The target is ferrous iron transport protein A from Bacillaceae, possibly only one domain of it: MNLMDLELGEHAVIKDMSRMNKWLQQRLIQMGIRNNSKIYVKNRLPFGGPCMLDCEGQCLSIRNKDARCLEVERLSCK

The starting binder is an antibody Fv, made of a heavy chain (HC) and a light chain (LC), each numbered sequentially from its own first residue: VH: QVQLVESGPEMRKPGESLKISCKTSGYGFSWYIYAWVRQLPGKGLQWMGIINPDEGIIRYHPSVQGHVTMSTDSSLTTAYLQWSSLKASDTGIYYCARLDHGLFSSEVGFSWGQGTLVTVSS VL: DIQLTQSPDSLAVSLGERATINCKSSQSLVYSKNFKGDFAWYQHKSGQPPKLLFFWASNRASGVSDRFSGSGSGTDFTLTIDNLQAEDVALYYCQHTSENSMNFGQGTKLEIK

A model of the two together, with the target as the first chain:
């Protein structure tokens, strides 16, 4: 599943960043964001605006196009 | 940092057409959502509509639906607001706005143009 | 549709004192599963474009003095300006962006007493 499949407030881990554009991958890695990083969706801006998420205490704003390329696995809440 | 530069003041008579523009600076014109907001005499700020050129989404406030048209031209990095037939009640100040956001920023909000004064009188 | 009502419509406050502006929404602006929306405050000075003060109700925008604070949730939101300065004279608007709208409060005129 990808980042666009998560609901507001859902927690997940990053599975695969390799389909994102190279510059964005490098920027995320430089900030300590990698596979298995924990994320949660903070907000989605209206009218097709970006996904805003928290990753390891950092705030990220990811365009929908880029979010579709970020593979994630939903964390289970029992 | 984006700058939004609107076209200059306009004087028109009722029934005339008008197209005003909002030129933006920087990269990624189609990455952002654009809005038009008006301030009529003695009134506060009122949104007129929102356009997302990347997703092809356009929404009008009901009070202006069918009266105005919003459009964009990505090659000119410009948003437009257009009337086919102006009314005297259209007199007011018209702002363009862009919803700003950044990759590693939690800040999200509109940046605004300087406003375009439109005067419609006989 | 969501309506925002500000109070007061105008106020006059002495230099160095505290100004308080309230905004009430017709519906709760709390989290939904897919979209929460964005509650913001804007300052609009004569002859200038509006300026963002707060986003997500209480997050101060870059370049905004720490004399300003935003608070509230649900239906009730507050903008507070401490140690009022002459440059704070302006119209102030609350604003909410939802899936179908970009509504503003009617505005509050702040003057020096």
């Amino acid at each position: 599943m990808n980042l666009m499949d998560l609901e507001l407030g859902e927690h997940a881990v990053i599975k695969d960043m390799s389909r994102m554009n190279k510059w964005l991958q490098q920027r995320l890695i430089q900030m300590g964001i990698r596979n298995n990083s924990k994320i949660y969706v903070k907000n989605r801006l209206p009218f097709g605006g970006p996904c805003m998420l928290d990753c390891e205490g950092q705030c990220l704003s990811i365009r929908n196009k880029d979010a579709r390329c970020l593979e994630v696995e939903r964390l289970s809440c029992k | 940092q984006v700058q939004l530069v609107e076209s200059g003041p306009e004087m028109r008579k009722p029934g005339e057409s008008l197209k005003i523009s909002c030129k933006t600076s920087g990269y990624g014109f189609s990455w952002y959502i654009y809005a038009w907001v008006r301030q009529l005499p003695g009134k506060g700020l009122q949104w007129m509509g929102i356009i997302n050129p990347d997703e092809g989404i356009i929404r009008y406030h009901p009070s202006v639906q069918g009266h105005v048209t919003m459009s964009t031209d990505s090659s000119l990095t410009t948003a437009y607001l257009q009337w086919s037939s102006l009314k005297a009640s259209d007199t007011g100040i018209y702002y363009c706005a862009r919803l700003d956001h950044g990759l590693f920023s939690s800040e999200v909000g509109f940046s605004w143009g300087q406003g375009t004064l439109v005067t419609v009188s006989s | 549709d969501i309506q925002l009502t500000q109070s007061p419509d105008s106020l006059a406050v002495s230099l160095g004192e505290r100004a308080t502006i309230n905004c009430k929404s017709s519906q709760s602006l709390v989290y939904s599963k897919n979209f929460k929306g964005d509650f913001a405050w804007y300052q609009h000075k004569s002859g200038q474009p509006p300026k963002l003060l707060f986003f997500w109700a209480s997050n101060r925008a870059s370049g905004v003095s720490d004399r300003f604070s935003g608070s509230g949730s649900g239906t009730d939101f507050t903008l507070t300006i401490d140690n009022l300065q002459a440059e704070d004279v302006a119209l102030y608007y609350c604003q909410h962006t939802s899936e179908n709208s970009m509504n503003f409060g009617q505005g509050t005129k702040l003057e020096i007493k």

Every structure and every binding outcome below is computed; none has been measured.

Trial 1 pairs two swaps in the third heavy-chain loop, CDR-H3: HC L103V + HC V108F. Under this variant, interaction with the target is predicted to be disfavoured, so the starting design remains the running best. HC Leu103 begins in contact with target Trp23 and Leu24, and its backbone shares a hydrogen bond with the backbone of target Ser61. Val103 loses all of that and keeps only light contact with target Cys59 and Leu60. Phe108 still rests on target Leu45 but gives up Met52. A likely reason is that valine, being smaller than leucine, fills less of the greasy surface, though the two swaps can't be separated here.

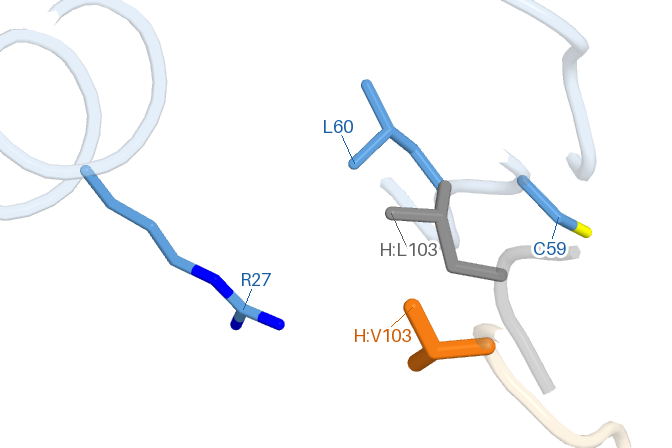
Close-up of HC L103V, with the old side chain in gray, the new one in orange and target residues Arg27, Cys59 and Leu60 in blue. Only one of the repeated predictions is pictured each time, with dashes for its possible hydrogen bonds; the description keeps to bonds found in a majority of the models.

Trial 2 makes a single swap, HC G102E, also in CDR-H3. Relative to the running best, G102E seems to favor complex formation with the target, by prediction, and it is carried forward. The contacts of residue 102 itself don't explain this: glycine and glutamate alike make only slight contact with target Ser61. The differences appear next door, where HC His101 now reaches target Arg63 and HC Leu103 reaches target Leu28, while LC Tyr31 lets go of target Leu8. Glycine is the most flexible residue, so replacing it may steady the loop, but that is only an inference.

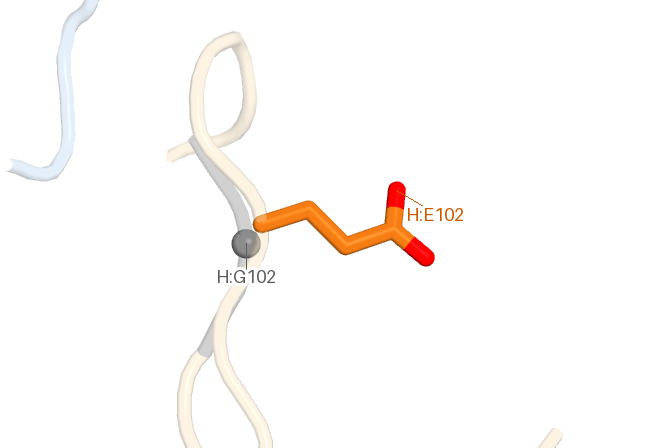
Close-up of HC G102E, where no target residue lies close enough to be drawn.

Trial 3 combines HC I57L, in CDR-H2, with HC F104L, in CDR-H3. With I57L + F104L in place, binding to the target is predicted to be much weaker than for the running best, which stays as it was. Residue 57 sits against target Phe47 before and after. Residue 104 changes far more: Phe104 touches target Arg27, Leu28, Met31 and Leu60, whereas Leu104 keeps only Met31. Leucine is oily too, but it is smaller and has no aromatic ring, which may leave this patch poorly filled. Since the swaps came together, the blame can't yet be assigned.

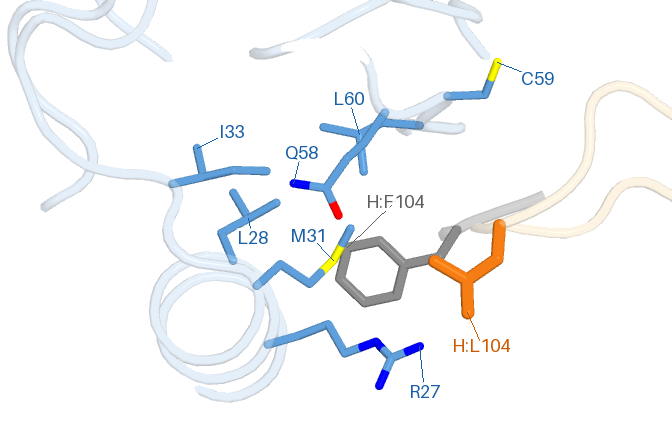
Close-up of HC F104L, with target residues Arg27, Leu28, Met31, Ile33, Gln58, Cys59 and Leu60 drawn.

Trial 4 joins HC F104Y to LC E99L, a swap in the light chain's CDR-L3. Summary for F104Y + E99L: a predicted setback, and the running best is unchanged. Tyr104 is still aromatic, yet it leaves all four of phenylalanine's target partners and settles on Cys59 instead. LC Glu99 had rested against target Pro46; Leu99 touches Pro46 and Phe47 only lightly. Contacts made by HC His101, HC Leu103 and LC Trp56 also thin out. Tyrosine's extra polar hydroxyl may suit the oily patch badly, but the light-chain swap could share the responsibility.

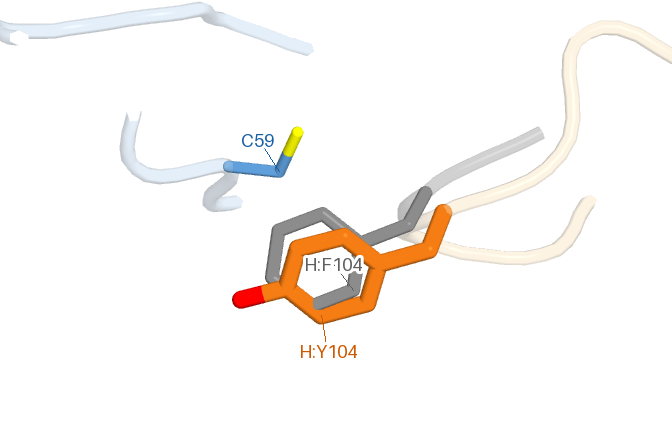
Close-up of HC F104Y, with target residue Cys59 drawn.

Trial 5 tests two neighbours in CDR-H3, HC F104D + HC S105V. According to the prediction, this variant binds the target far worse than the running best, so neither swap is kept. Asp104 holds on to target Met31 but loses Arg27, Leu28 and Leu60. Val105 does gain ground, moving from slight contact to firm contact with target Met52 and Cys59, and HC His101 picks up a hydrogen bond to target Ser61. These gains evidently don't rescue the design. The plausible reason is that a small, charged side chain is a poor substitute for a large oily one among leucines and a methionine.

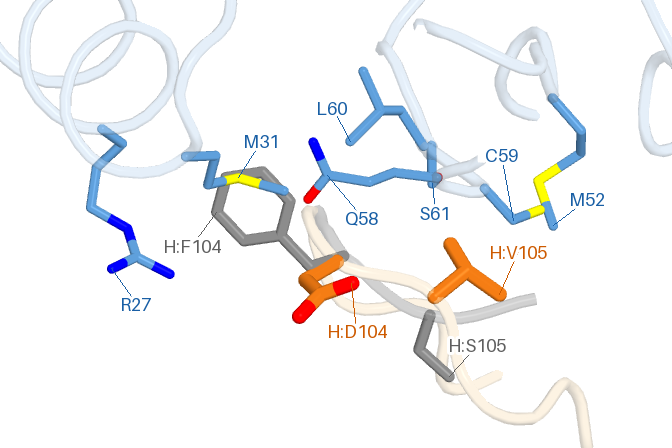
Close-up of HC F104D + HC S105V, with target residues Arg27, Met31, Met52, Gln58, Cys59, Leu60 and Ser61 drawn.

Trial 6 pairs HC L103Y, in CDR-H3, with LC S101Q, in CDR-L3. The likely effect of L103Y + S101Q is that predicted binding gets weaker, and the running best stands. Tyr103 keeps target Leu24 and the backbone-to-backbone hydrogen bond with Ser61, and it adds Trp23, but it gives up Leu28. HC His101 also loses target Arg63. On the light chain, serine and glutamine both make only slight contact with target Phe47. Tyrosine is bulkier than leucine and may push the loop off its preferred fit, though the contacts are mixed enough to leave that uncertain.

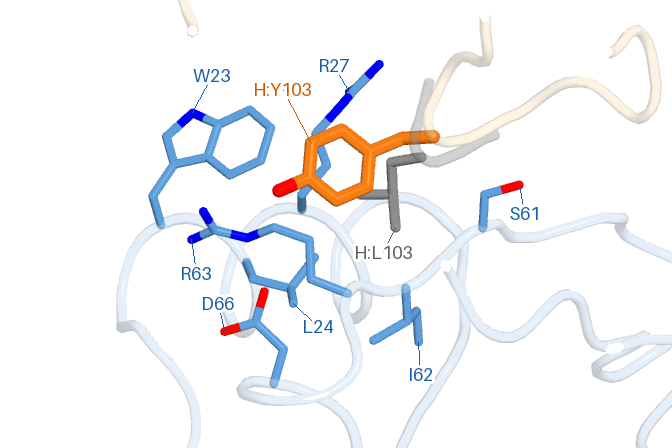
Close-up of HC L103Y, with target residues Trp23, Leu24, Arg27, Ser61, Ile62, Arg63 and Asp66 drawn.

Trial 7 changes both chains: HC D54R, in CDR-H2, and LC F35D, in CDR-L1. Under the D54R + F35D variant, interaction with the target is predicted to be strongly disfavoured, and the running best is retained. Before the swaps, HC Asp54 forms a salt bridge with target Arg63, and LC Phe35 lies against target Arg44, Leu45 and Pro46. Afterwards the prediction no longer places the binder reliably, so no new contacts can be read. Arginine would set positive charge against positive charge at Arg63, and aspartate would remove an aromatic surface. Either could matter, and the trial can't say which matters more.

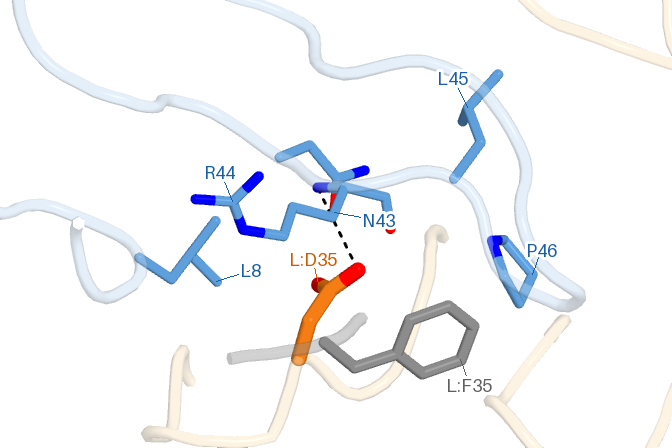
Close-up of LC F35D, with target residues Leu8, Asn43, Arg44, Leu45 and Pro46 drawn.

Trial 8 makes two conservative swaps, HC I33V in CDR-H1 and LC K36R in CDR-L1. Relative to the running best, I33V + K36R seems to leave complex formation with the target unaffected, as predicted, and neither is carried forward. Val33 still rests on target Phe47, as isoleucine did. LC residue 36 stays with target Asn43, though side-chain packing gives way to a hydrogen bond from the binder's backbone. Both swaps preserve the basic character of the side chain, oily in one case and positive in the other, which may be why little changes.

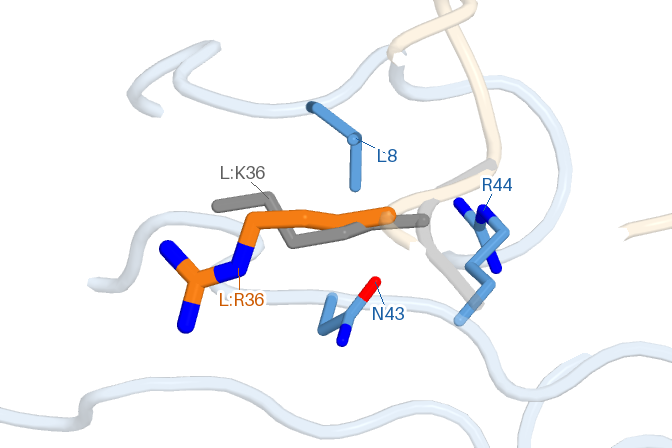
Close-up of LC K36R, with target residues Leu8, Asn43 and Arg44 drawn.

Trial 9 brings together HC F104E and LC N34I, the latter in CDR-L1. With F104E + N34I in place, binding to the target is predicted to be weaker than for the running best, which is kept. Glu104 forms a salt bridge with target Arg27 and still touches Met31, but it loses Leu28 and Leu60. LC residue 34 makes only slight contacts either way. The new charge pairing apparently doesn't make up for the lost oily contact, although the light-chain swap may contribute.

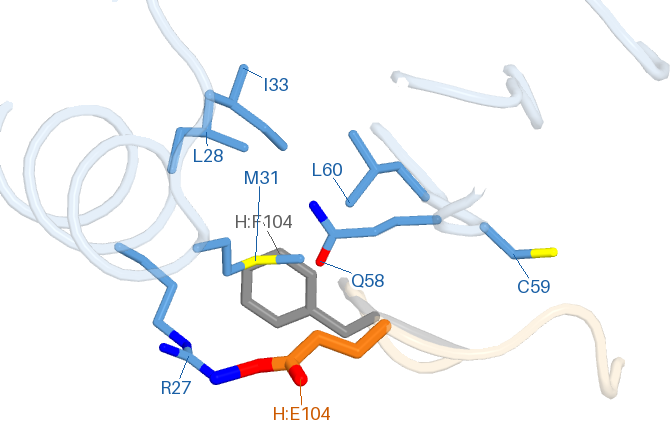
Close-up of HC F104E, with target residues Arg27, Leu28, Met31, Ile33, Gln58, Cys59 and Leu60 drawn.

Trial 10 is a single swap in CDR-H2, HC E55D. Summary for E55D: a predicted setback, so Glu55 stays. In the running best, Glu55 forms a salt bridge with target Arg68; Asp55 makes no lasting contact with the target. Both side chains are negative, but aspartate is shorter, and it probably falls short of the arginine. HC Asn52 also loses its side-chain hydrogen bond to the backbone of target Gly48. New contacts from HC Ser30, Trp31 and Leu103 don't offset the change in the prediction.

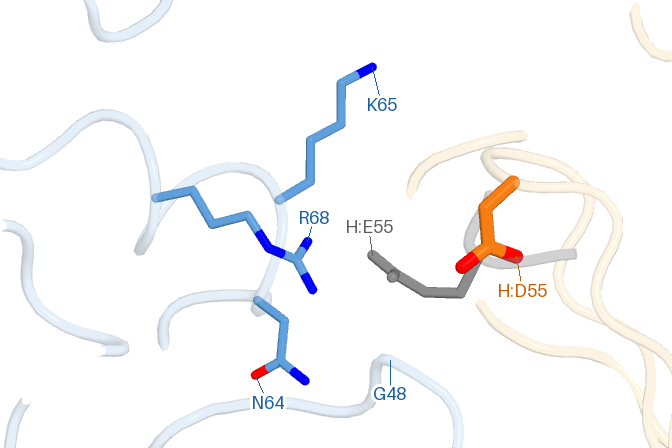
Close-up of HC E55D, with target residues Gly48, Asn64, Lys65 and Arg68 drawn.

Trial 11 tries HC F104L on its own. According to the prediction, the F104L variant binds the target far worse than the running best, which is unchanged. Again Leu104 keeps target Met31 and loses Arg27, Leu28 and Leu60; this time HC Asp54 also loses its salt bridge with target Arg63. This isolates what trial 3 could not: F104L is enough by itself for a large predicted loss. The inference is that the patch needs phenylalanine's size and aromatic ring, beyond mere oiliness.

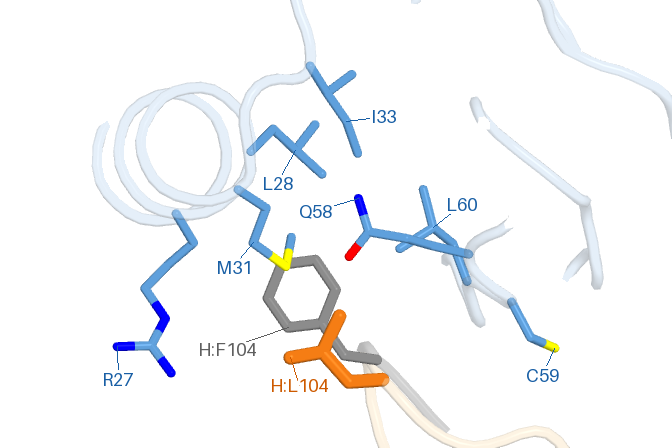
Close-up of HC F104L as a lone swap, with target residues Arg27, Leu28, Met31, Ile33, Gln58, Cys59 and Leu60 drawn.

Trial 12 puts two tyrosines into the light chain, LC N34Y in CDR-L1 and LC W56Y in CDR-L2. The likely effect of N34Y + W56Y is that predicted binding gets neither stronger nor weaker, and the running best is left alone. Tyr34 gains contact with target Leu6 and Glu7, plus a backbone hydrogen bond to Arg44. Tyr56 gains a hydrogen bond to target Asn43 and keeps Leu45, but loses Met52. Tyrosine is smaller than tryptophan but still aromatic, so much of the old contact may survive. Gains and losses may also cancel between the two positions.

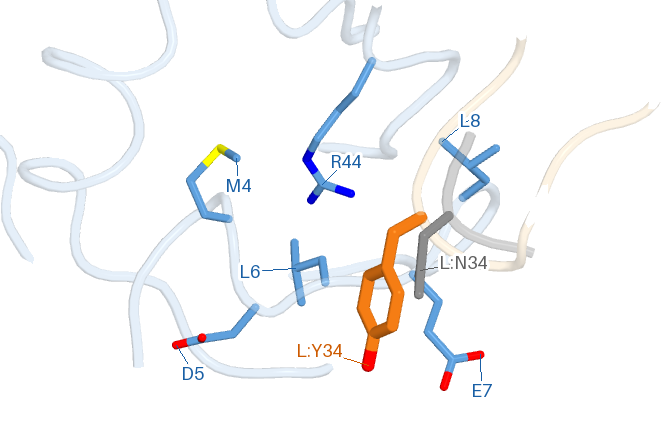
Close-up of LC N34Y, with target residues Met4, Asp5, Leu6, Glu7, Leu8 and Arg44 drawn.

Trial 13 is a lone swap in CDR-H3, HC H101L. Under the H101L variant, interaction with the target is predicted to be disfavoured, so His101 is kept. Histidine touches target Pro50 and Arg63; leucine keeps the proline and loses the arginine. Two new hydrogen bonds, from the side chain of HC Glu55 to the backbone of target Lys65 and from the backbone of HC Ser105 to Ser61, don't compensate. Leucine has neither the polar atoms nor the aromatic ring of histidine, which may make it a poorer fit here.

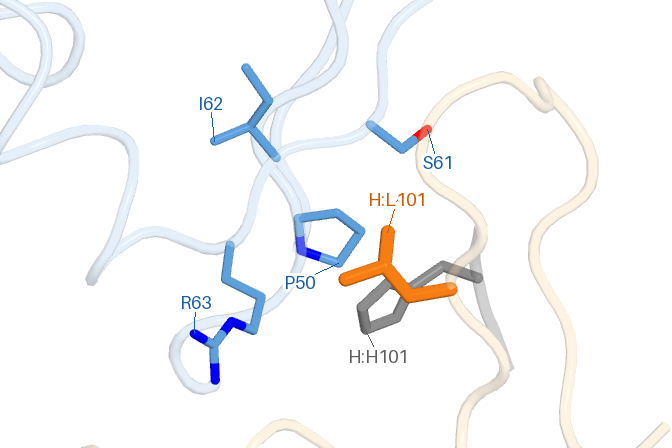
Close-up of HC H101L, with target residues Pro50, Ser61, Ile62 and Arg63 drawn.

Trial 14 returns to the position changed in trial 2, with HC E102R. Relative to the running best, E102R seems to leave complex formation with the target unaffected, by prediction, and Glu102 stays. Both side chains make only slight contact with target Ser61. Reversing the charge makes little difference, which suggests that the charge at 102 is not what matters.

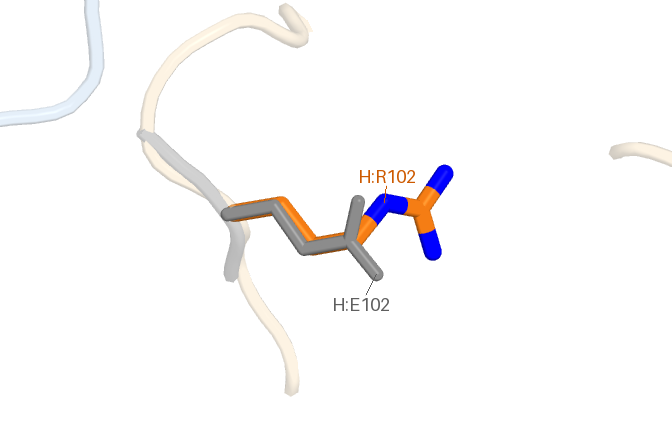
Close-up of HC E102R, where no target residue lies close enough to be drawn.

Trial 15 pairs HC D54E, in CDR-H2, with HC H101Y, in CDR-H3. With D54E + H101Y in place, binding to the target is predicted to be stronger than for the running best, and both swaps are carried forward. Glu54 keeps the salt bridge with target Arg63 and also lies against Arg63 and Lys65; its extra length may help it do so. Tyr101 keeps target Pro50 and exchanges Arg63 for Ser61. Nearby, HC Leu103 reaches target Arg27, and the backbone of HC Ser105 bonds to Ser61. How the benefit divides between the two swaps is unknown.

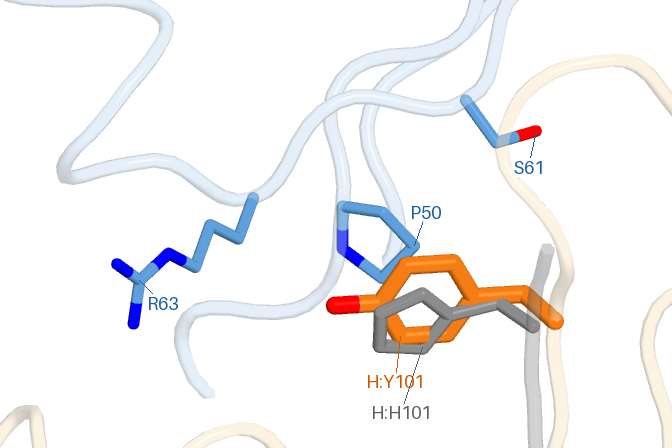
Close-up of HC H101Y, with target residues Pro50, Ser61 and Arg63 drawn.

Trial 16 makes a small trim in CDR-L3, LC T97S. Summary for T97S: a neutral change, as predicted, and Thr97 is retained. Threonine rests on target Pro46 and Phe47; serine, lacking the methyl group, touches only Pro46, and lightly. That small loss of oily contact seems to cost little at this edge.

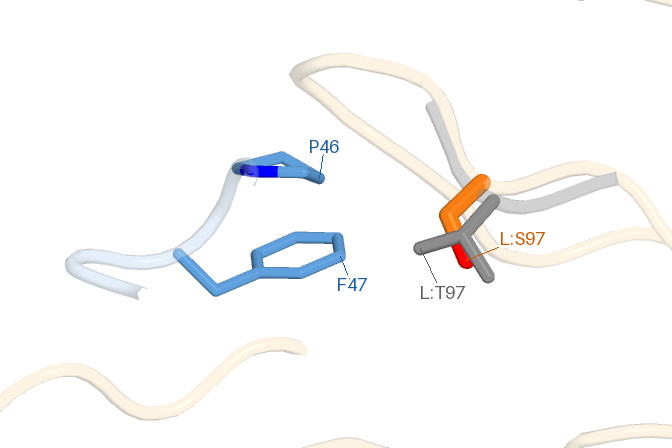
Close-up of LC T97S, with target residues Pro46 and Phe47 drawn.

Trial 17 swaps a glycine in CDR-L1, LC G37H. According to the prediction, the G37H variant binds the target no differently from the running best, which stays in place. Gly37 had only slight contact with target Asn43, and His37 has no lasting contact at all. With so little at stake in this spot, a neutral result is unsurprising.

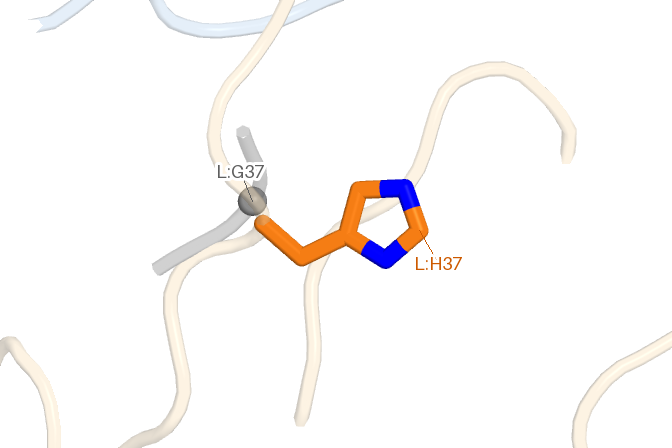
Close-up of LC G37H, where no target residue lies close enough to be drawn.

Trial 18 swaps a polar residue for an oily one in CDR-L3, LC N100I. The likely effect of N100I is that predicted binding gets neither stronger nor weaker, and Asn100 is kept. Both residues make slight contact with target Phe47. The backbone hydrogen bond between LC Lys33 and target Leu8 disappears, yet the predicted outcome doesn't register it.

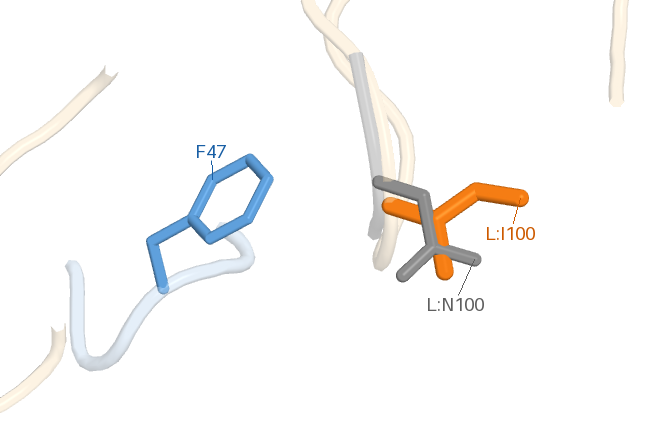
Close-up of LC N100I, with target residue Phe47 drawn.

The overall best is therefore the design from trial 15, carrying HC G102E, D54E and H101Y, and it is predicted to bind far better than the starting design: VH: QVQLVESGPEMRKPGESLKISCKTSGYGFSWYIYAWVRQLPGKGLQWMGIINPEEGIIRYHPSVQGHVTMSTDSSLTTAYLQWSSLKASDTGIYYCARLDYELFSSEVGFSWGQGTLVTVSS VL: DIQLTQSPDSLAVSLGERATINCKSSQSLVYSKNFKGDFAWYQHKSGQPPKLLFFWASNRASGVSDRFSGSGSGTDFTLTIDNLQAEDVALYYCQHTSENSMNFGQGTKLEIK

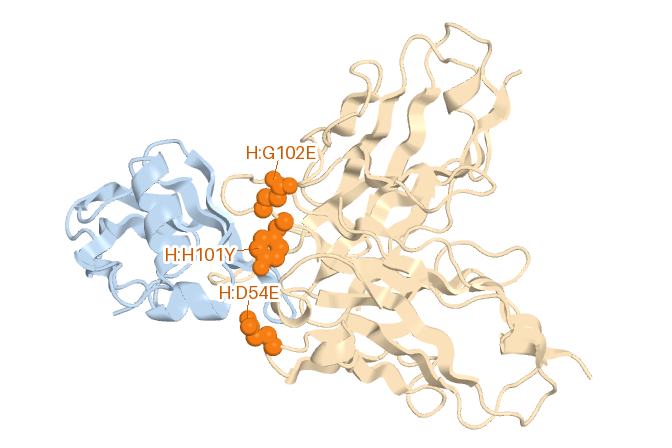
The whole final complex, with the target in pale blue, the binder in pale orange and the side chains that differ from the start shown as orange spheres.

What does this target want from a binder? The predictions favor a heavy chain that does most of the work. At HC 104 they favor phenylalanine, set among target Arg27, Leu28, Met31 and Leu60. Leucine alone is a large predicted loss there, and tyrosine, aspartate and glutamate each appear in weaker designs, though always with a second swap. At HC 103 they favor leucine; valine and tyrosine both do worse, again in pairs.

Facing the target's positive residues, the predictions favor acids of sufficient length. Glu55 suits Arg68, and shortening it to aspartate is predicted to hurt. At HC 54 an acid suits Arg63, and glutamate belongs to the better pair; arginine there is best avoided, with the caution that it was tried only alongside LC F35D. At HC 101, histidine or tyrosine is favored over leucine, although tyrosine's own share is unproven. At HC 102, glutamate is favored over glycine and arginine does about as well, for reasons the contacts leave open.

The light chain looks more forgiving. Single swaps at LC 37, 97 and 100 change little, as do the paired changes at 34 and 56. LC Phe35, against Arg44 and Pro46, deserves more care, since replacing it with aspartate was part of a large predicted loss.